The target is the bacterial sulfur carrier protein ThiS: MVNVLVNGEETELDNGLTVAGLVETLGLKSRRVAVELNRDVLSRERWQETTLRERDQIEIVQFVGGG

The starting design is a 94-residue minibinder: MVEVYEETKEERGARIEKKHGEEGKRAVQLAVAIANEIVEKGIESDNMIDFGVAKFKKAVKEEGITDEDLRRDMRHLLLQLILILEEIQDEANQ

Folding the sequences together gives this model.
Amino acid sequence: MVNVLVNGEETELDNGLTVAGLVETLGLKSRRVAVELNRDVLSRERWQETTLRERDQIEIVQFVGGG
Amino acid sequence: MVEVYEETKEERGARIEKKHGEEGKRAVQLAVAIANEIVEKGIESDNMIDFGVAKFKKAVKEEGITDEDLRRDMRHLLLQLILILEEIQDEANQ
């Protein structure tokens, strides 16, 4: 298990979970979200190759419709 | 375990302005200006985030925005605007 921050909340995740795995676990659609890893925007192409590590800070920004 | 707490772009902008005052108003204006530039230059969906992030980094440096919370709030607003633009362009290409 690794402990990370997801949008400021301490979250315990399985060892080896990727950013792509996290997004899928949260039930989010990839074109509806942007991900920042440790204060850098992480390109969608790198989500599958990027493993989450102890004390990573993940910020997930979602599209919210309406005007 | 997923908390569904969603803000519209208008709600996020208003919160930033209320939280950070005049610096917040400026940051919101800059984020909107970058989003408008993406539209004006016809930046394609696949390139909007990279373009916007490069413009964001330049803008915060030029404007001297050093407060970490303000930079994060501004960056999140910009990303939200870009996600909206991506959706609009993707639908137009349908």

The binder rests mainly on its fourth helix, where L79, L83 and I84 cover a patch including target A34, V41, V61 and F63. Around it, binder R75 forms a salt bridge with target E36, binder E86 with target R44, and binder D46 and D90 with target R31. All structures and binding outcomes here are computed predictions, not measurements. Each round mutates the parent, the best binder so far.

Problem 1. Up, down or flat: how do E3K and S45W affect predicted binding?

Solution. Flat, so the parent stays. In helix 1, K3 reaches target E9, but in helix 3, W45 finds no steady partner and D46 loses its bridge to target R31. Gain and loss may cancel.

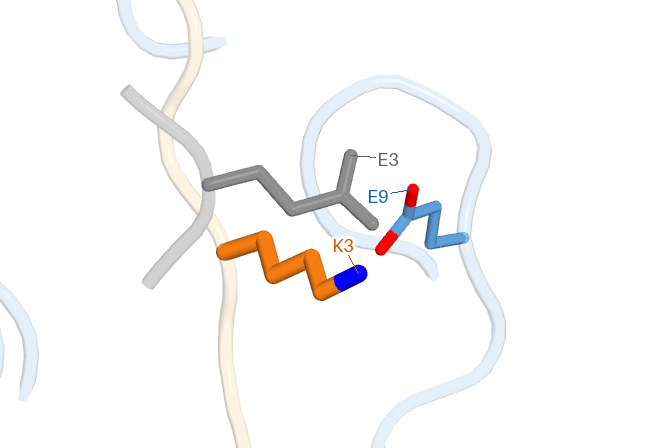
E3K beside target E9, with the old side chain gray, the new one orange and the target blue. Dashes in these pictures mark polar contacts in a single prediction; the text goes by what most predictions agree on, which may be fewer bonds.

Problem 2. Would E6K with E86F tighten or loosen the grip?

Solution. Loosen it, by prediction, with no reliable placement. Binder E6 only grazes the target, whereas phenylalanine cannot replace the bridge from E86 to target R44, a plausible cause.

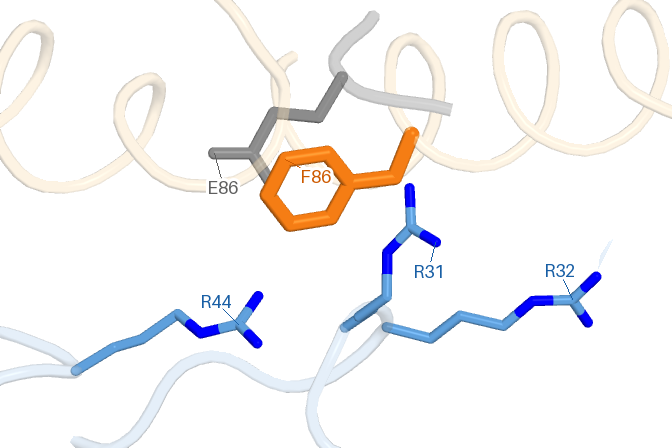
E86F with target R31, R32 and R44.

Problem 3. Would a variant with H76V, Q80E and L83Y outcompete the parent?

Solution. No, it is predicted to lose badly. Its placement is uncertain, but valine cannot keep H76's hydrogen bond to target E36, and tyrosine may crowd the site L83 fills. Q80 has little contact to lose.

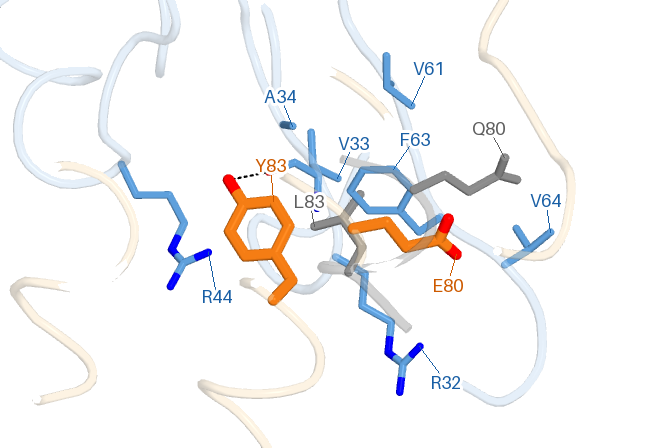
L83Y and Q80E with target R32, V33, A34, R44, V61, F63 and V64.

Problem 4. Does E6V affect binding?

Solution. It doesn't appear to in the prediction, and is not kept. V6 settles against target V64, which glutamate only brushes, and binder Q80 meets target F63. These additions apparently count for little.

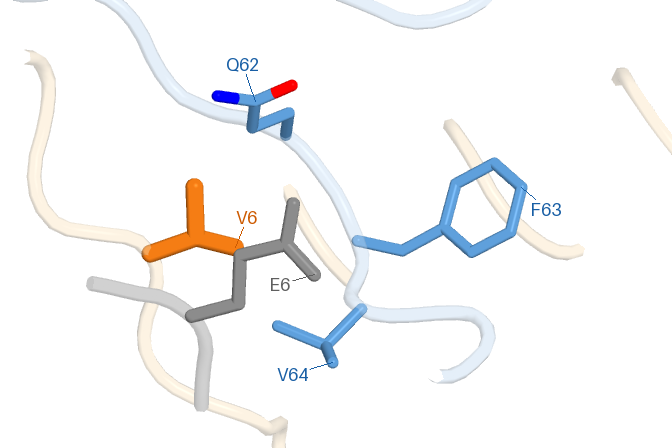
E6V with target Q62, F63 and V64.

Problem 5. The budget covers only variants that improve binding. Does L83K with I84V qualify?

Solution. It doesn't; predicted binding drops sharply. No dependable pose emerges. Lysine probably buries a charge where leucine meets target V33, V61 and F63, while V84 has less reach toward that same ring.

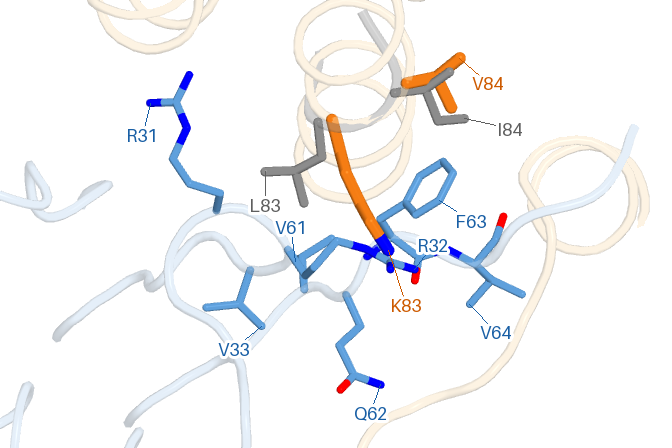
L83K and I84V laid onto the earlier pose, with target R31 to V33 and V61 to V64.

Problem 6. Do R71L and Q80E send binding up, send it down or leave it flat?

Solution. Up, as modelled, making this the new parent. Binder position 71 has no steady contact before or after, and position 80 still just grazes target V61. Binder R75 gains contact with target R39, but the contacts do not clearly explain the improvement.

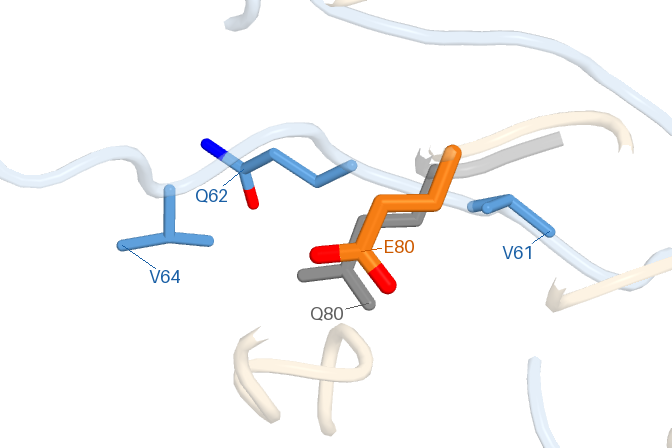
Q80E with target V61, Q62 and V64.

Problem 7. Would M1Y, R75N and E86Y tighten or loosen the hold?

Solution. The predicted hold loosens greatly, and the pose is unresolved. M1 has no steady partner, but R75 and E86 supply bridges to target E36 and R44. Neutralizing both likely removes important anchors.

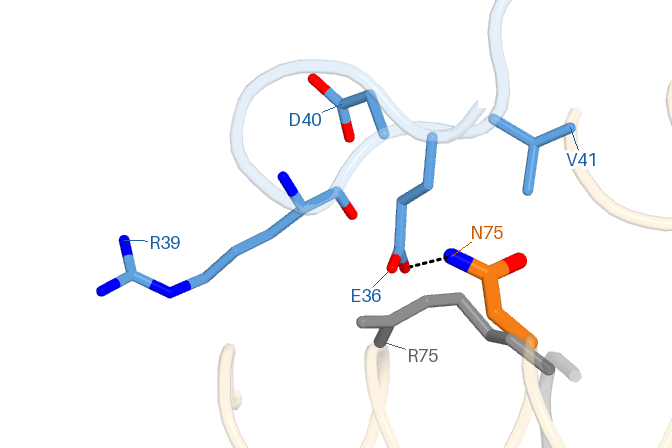
R75N with target E36, R39, D40 and V41.

Problem 8. Would I49Q, L83Y and I84M together beat the parent?

Solution. No, they are expected to lose heavily. Y83 keeps target R32 and F63 but gives up V33, A34, V61 and Q62, suggesting that the ring fits poorly in leucine's place. M84 leaves target F63, Q49 remains marginal, and binder D46 loses its bridge to target R31.

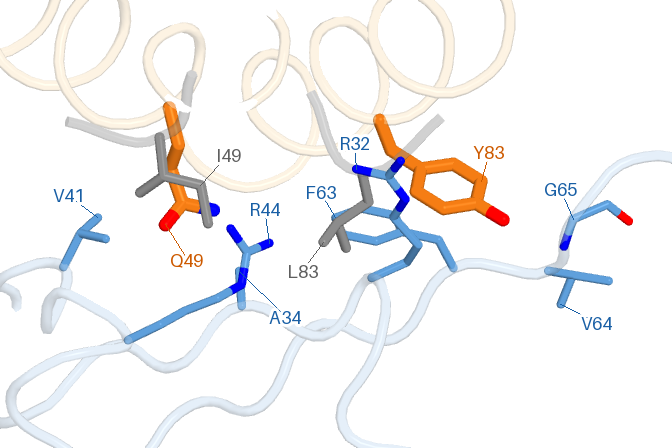
L83Y and I49Q with target R32, A34, V41, R44 and F63 to G65.

Problem 9. Do I49T and R72E change how the binder binds?

Solution. They seem to: computed binding weakens greatly, with no trustworthy pose. In the parent, R72 bridges to target E59, so reversing its charge probably creates repulsion. Threonine also makes position 49 more polar near target A34 and V41.

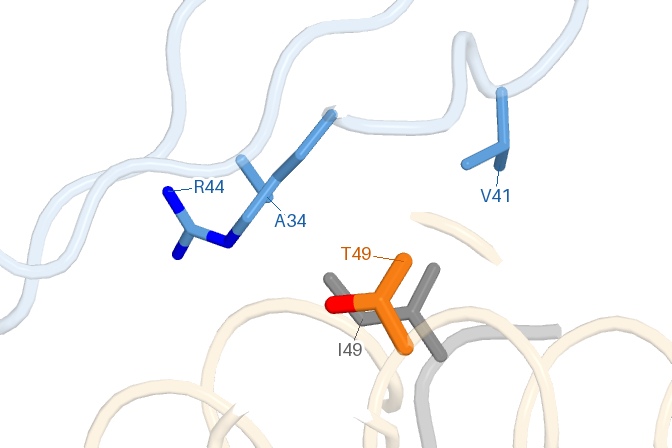
I49T with target A34, V41 and R44.

Problem 10. Only improvements get funded. Does L79Y qualify?

Solution. It doesn't; predicted binding goes down. Y79 gains a hydrogen bond to target E36 but loses target V41, while binder H76 loses its own bond to that glutamate. Leucine's nonpolar fit seems worth more than the new bond.

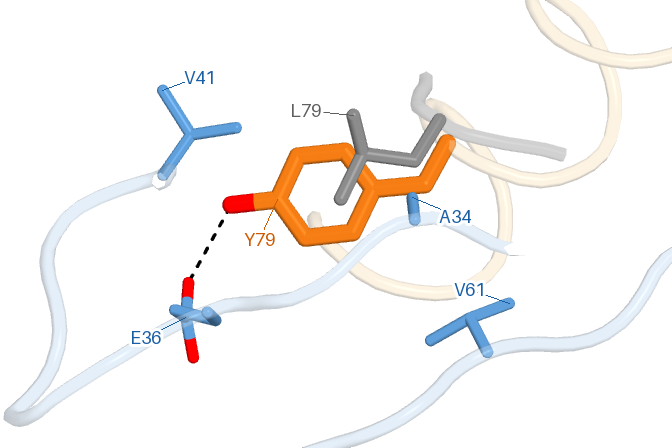
L79Y with target A34, E36, V41 and V61.

Problem 11. Up, down or flat: what do V4L, E6K and M74F do to modelled binding?

Solution. Flat, and the parent stays. None of these positions touches the target steadily, before or after. Elsewhere, binder R75 gains target V41 while binder K57 loses a bridge to target D40. Tolerance of E6K here hints that E86F drives the loss in round 2.

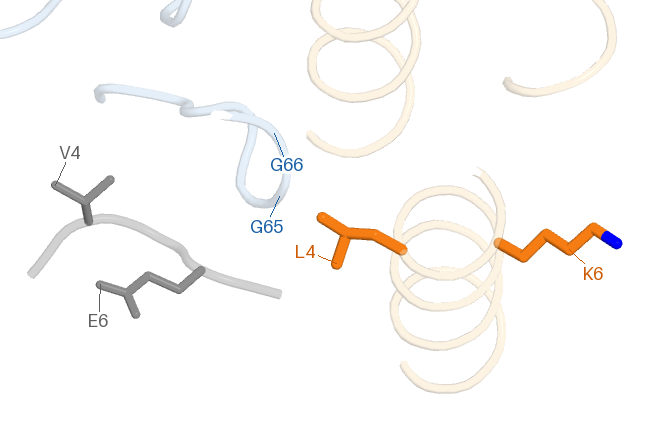
V4L and E6K with target G65 and G66, the old binder laid onto the new pose.

Problem 12. Would R72K with E86Y tighten or loosen the grip?

Solution. Loosen it severely, the prediction says, leaving no credible placement. Lysine keeps the charge facing target E59, though with shorter reach, while tyrosine removes the charge facing target R44. The latter looks costlier, but neither is tested alone.

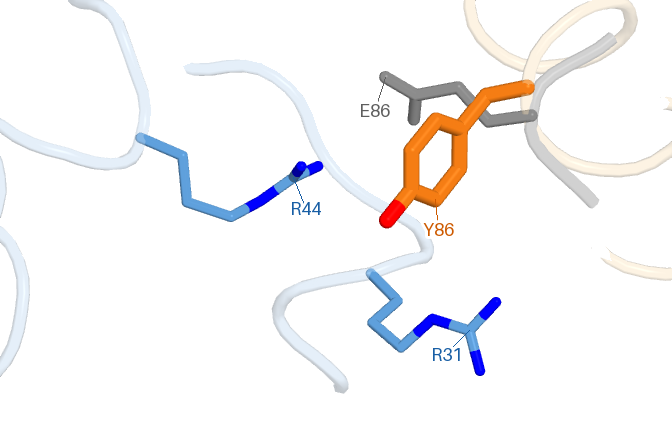
E86Y with target R31 and R44.

Problem 13. Would the E7R variant outcompete the parent?

Solution. Yes, it is predicted to, and it becomes the parent. E7 has no steady contact, whereas R7 brushes target G65. Binder M1 also gains target F63, and binder R75 gains target V41, so the benefit may be indirect.

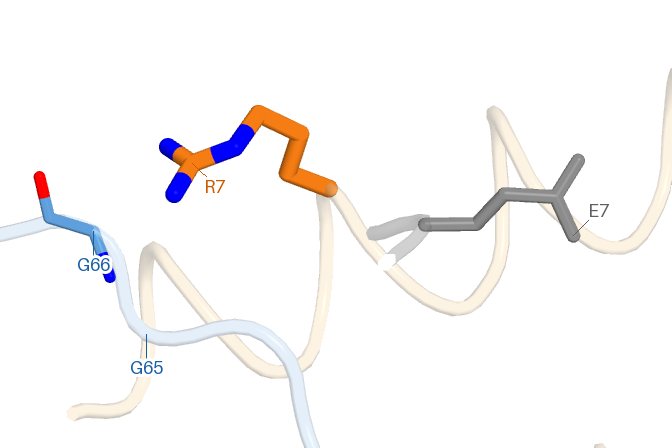
E7R with target G65 and G66, the old binder laid onto the new pose.

Problem 14. Do V53A, H76N and E87Q affect binding?

Solution. They seem to: predicted binding improves, and all three carry forward. A53 still touches target V41, N76 hydrogen-bonds to target E59 in place of histidine's bond to target E36, and Q87 gives up a bridge to target R32. New hydrogen bonds join binder S45 to target R31 and binder R75 to the backbone of target R39. The polar rim may fit better, though no single mutation can take the credit.

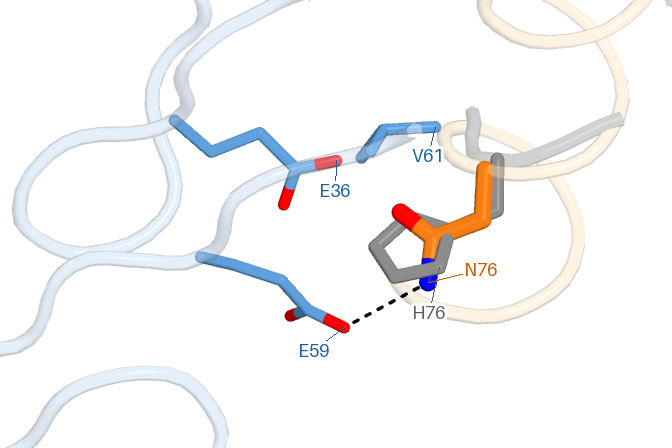
H76N with target E36, E59 and V61.

Problem 15. With money only for stronger binders, does E80Q qualify?

Solution. It doesn't; computed binding is flat, so E80 stays. Q80 keeps target F63 and bonds to the backbone of target Q62, while binder N76 loses its bond to target E59. The charge introduced in round 6 appears dispensable here.

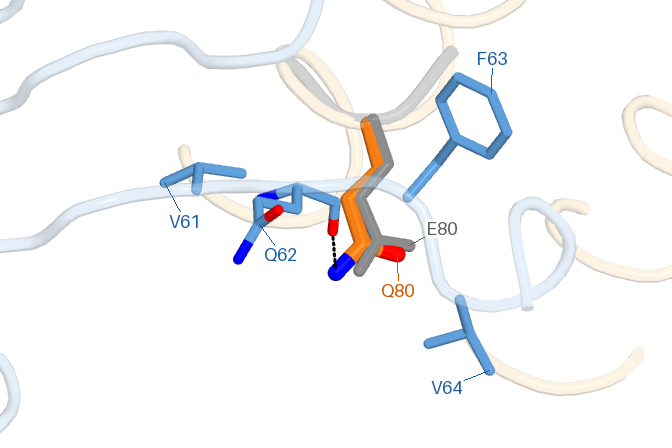
E80Q with target V61, Q62, F63 and V64.

Problem 16. Up, down or flat: where do V4Y, I49Q and L83F take predicted binding?

Solution. Far down, with no settled pose. The parent's V4 and L83 both touch target F63, and larger rings may crowd it. Q49 also brings a polar group near target A34 and V41.

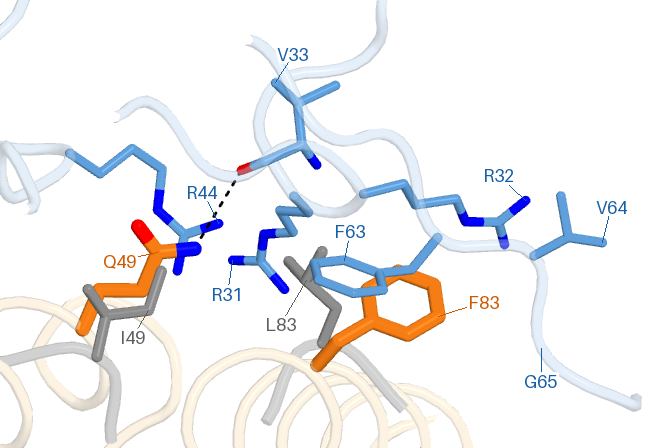
L83F and I49Q with target R31 to V33, R44 and F63 to G65.

Problem 17. Would K18R tighten or loosen the hold?

Solution. Likely neither, as modelled, and it is not kept. Neither side chain contacts the target steadily. Hydrogen bonds from binder R75 and N76 disappear, suggesting that they are not essential.

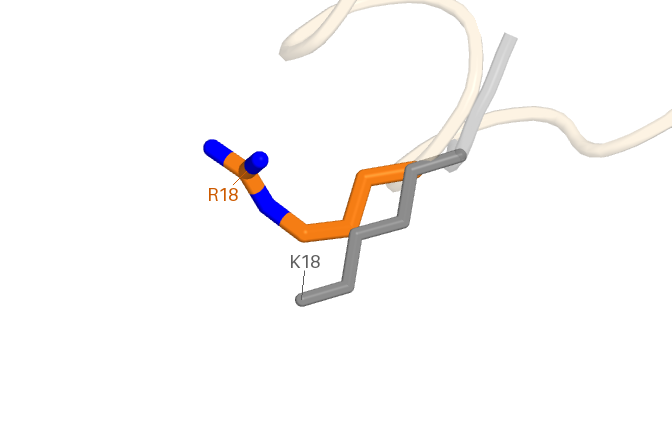
K18R, with no target residue close enough to draw.

Problem 18. Would I84W outcompete the parent?

Solution. No, it is predicted to lose. W84 keeps target F63 and adds target G65, but binder M1 loses its contact with target F63. The bulky ring may displace its neighbor.

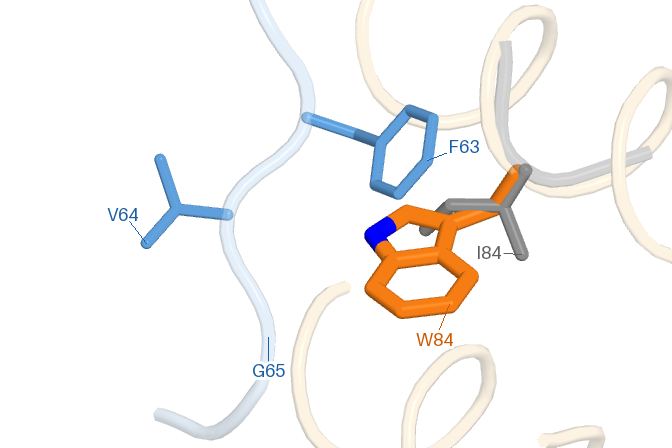
I84W with target F63, V64 and G65.

The best design comes from round 14, carries E7R, V53A, R71L, H76N, Q80E and E87Q, and is predicted to bind far better than the start: MVEVYERTKEERGARIEKKHGEEGKRAVQLAVAIANEIVEKGIESDNMIDFGAAKFKKAVKEEGITDEDLLRDMRNLLLELILILEQIQDEANQ

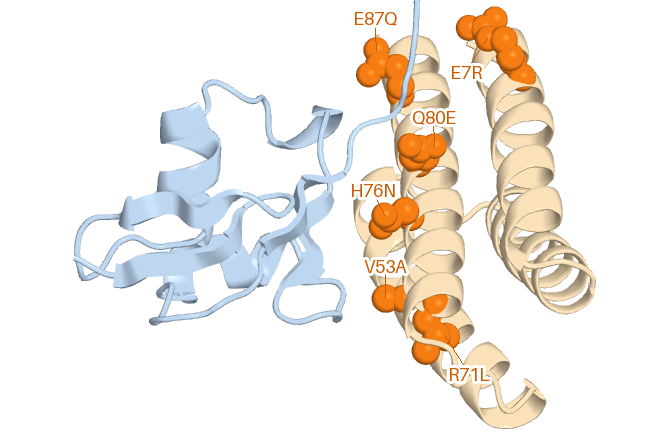
The final complex, with the target pale blue, the binder pale orange and side chains that differ from the start as orange spheres.

The predictions favor a helix that lays medium-sized aliphatic side chains, binder L79, L83 and I84, across target A34, V41, V61 and F63. Aromatic replacements at 79 and 84 each fare worse alone. Every variant with a ring or a charge at 83, or a polar residue at 49, fares far worse, though always alongside other mutations.

Around that core, they favor complementary charges: binder R72 and R75 facing target E59 and E36, binder E86 facing target R44, and binder D46 and D90 facing target R31. Arginine is preferred to glutamate at binder position 7, and A53, N76 and Q87 are favored as a set, while position 80 accepts glutamate or glutamine. To preserve predicted binding, avoid enlarging or charging the core, and avoid removing or reversing the charges at binder positions 72, 75 and 86.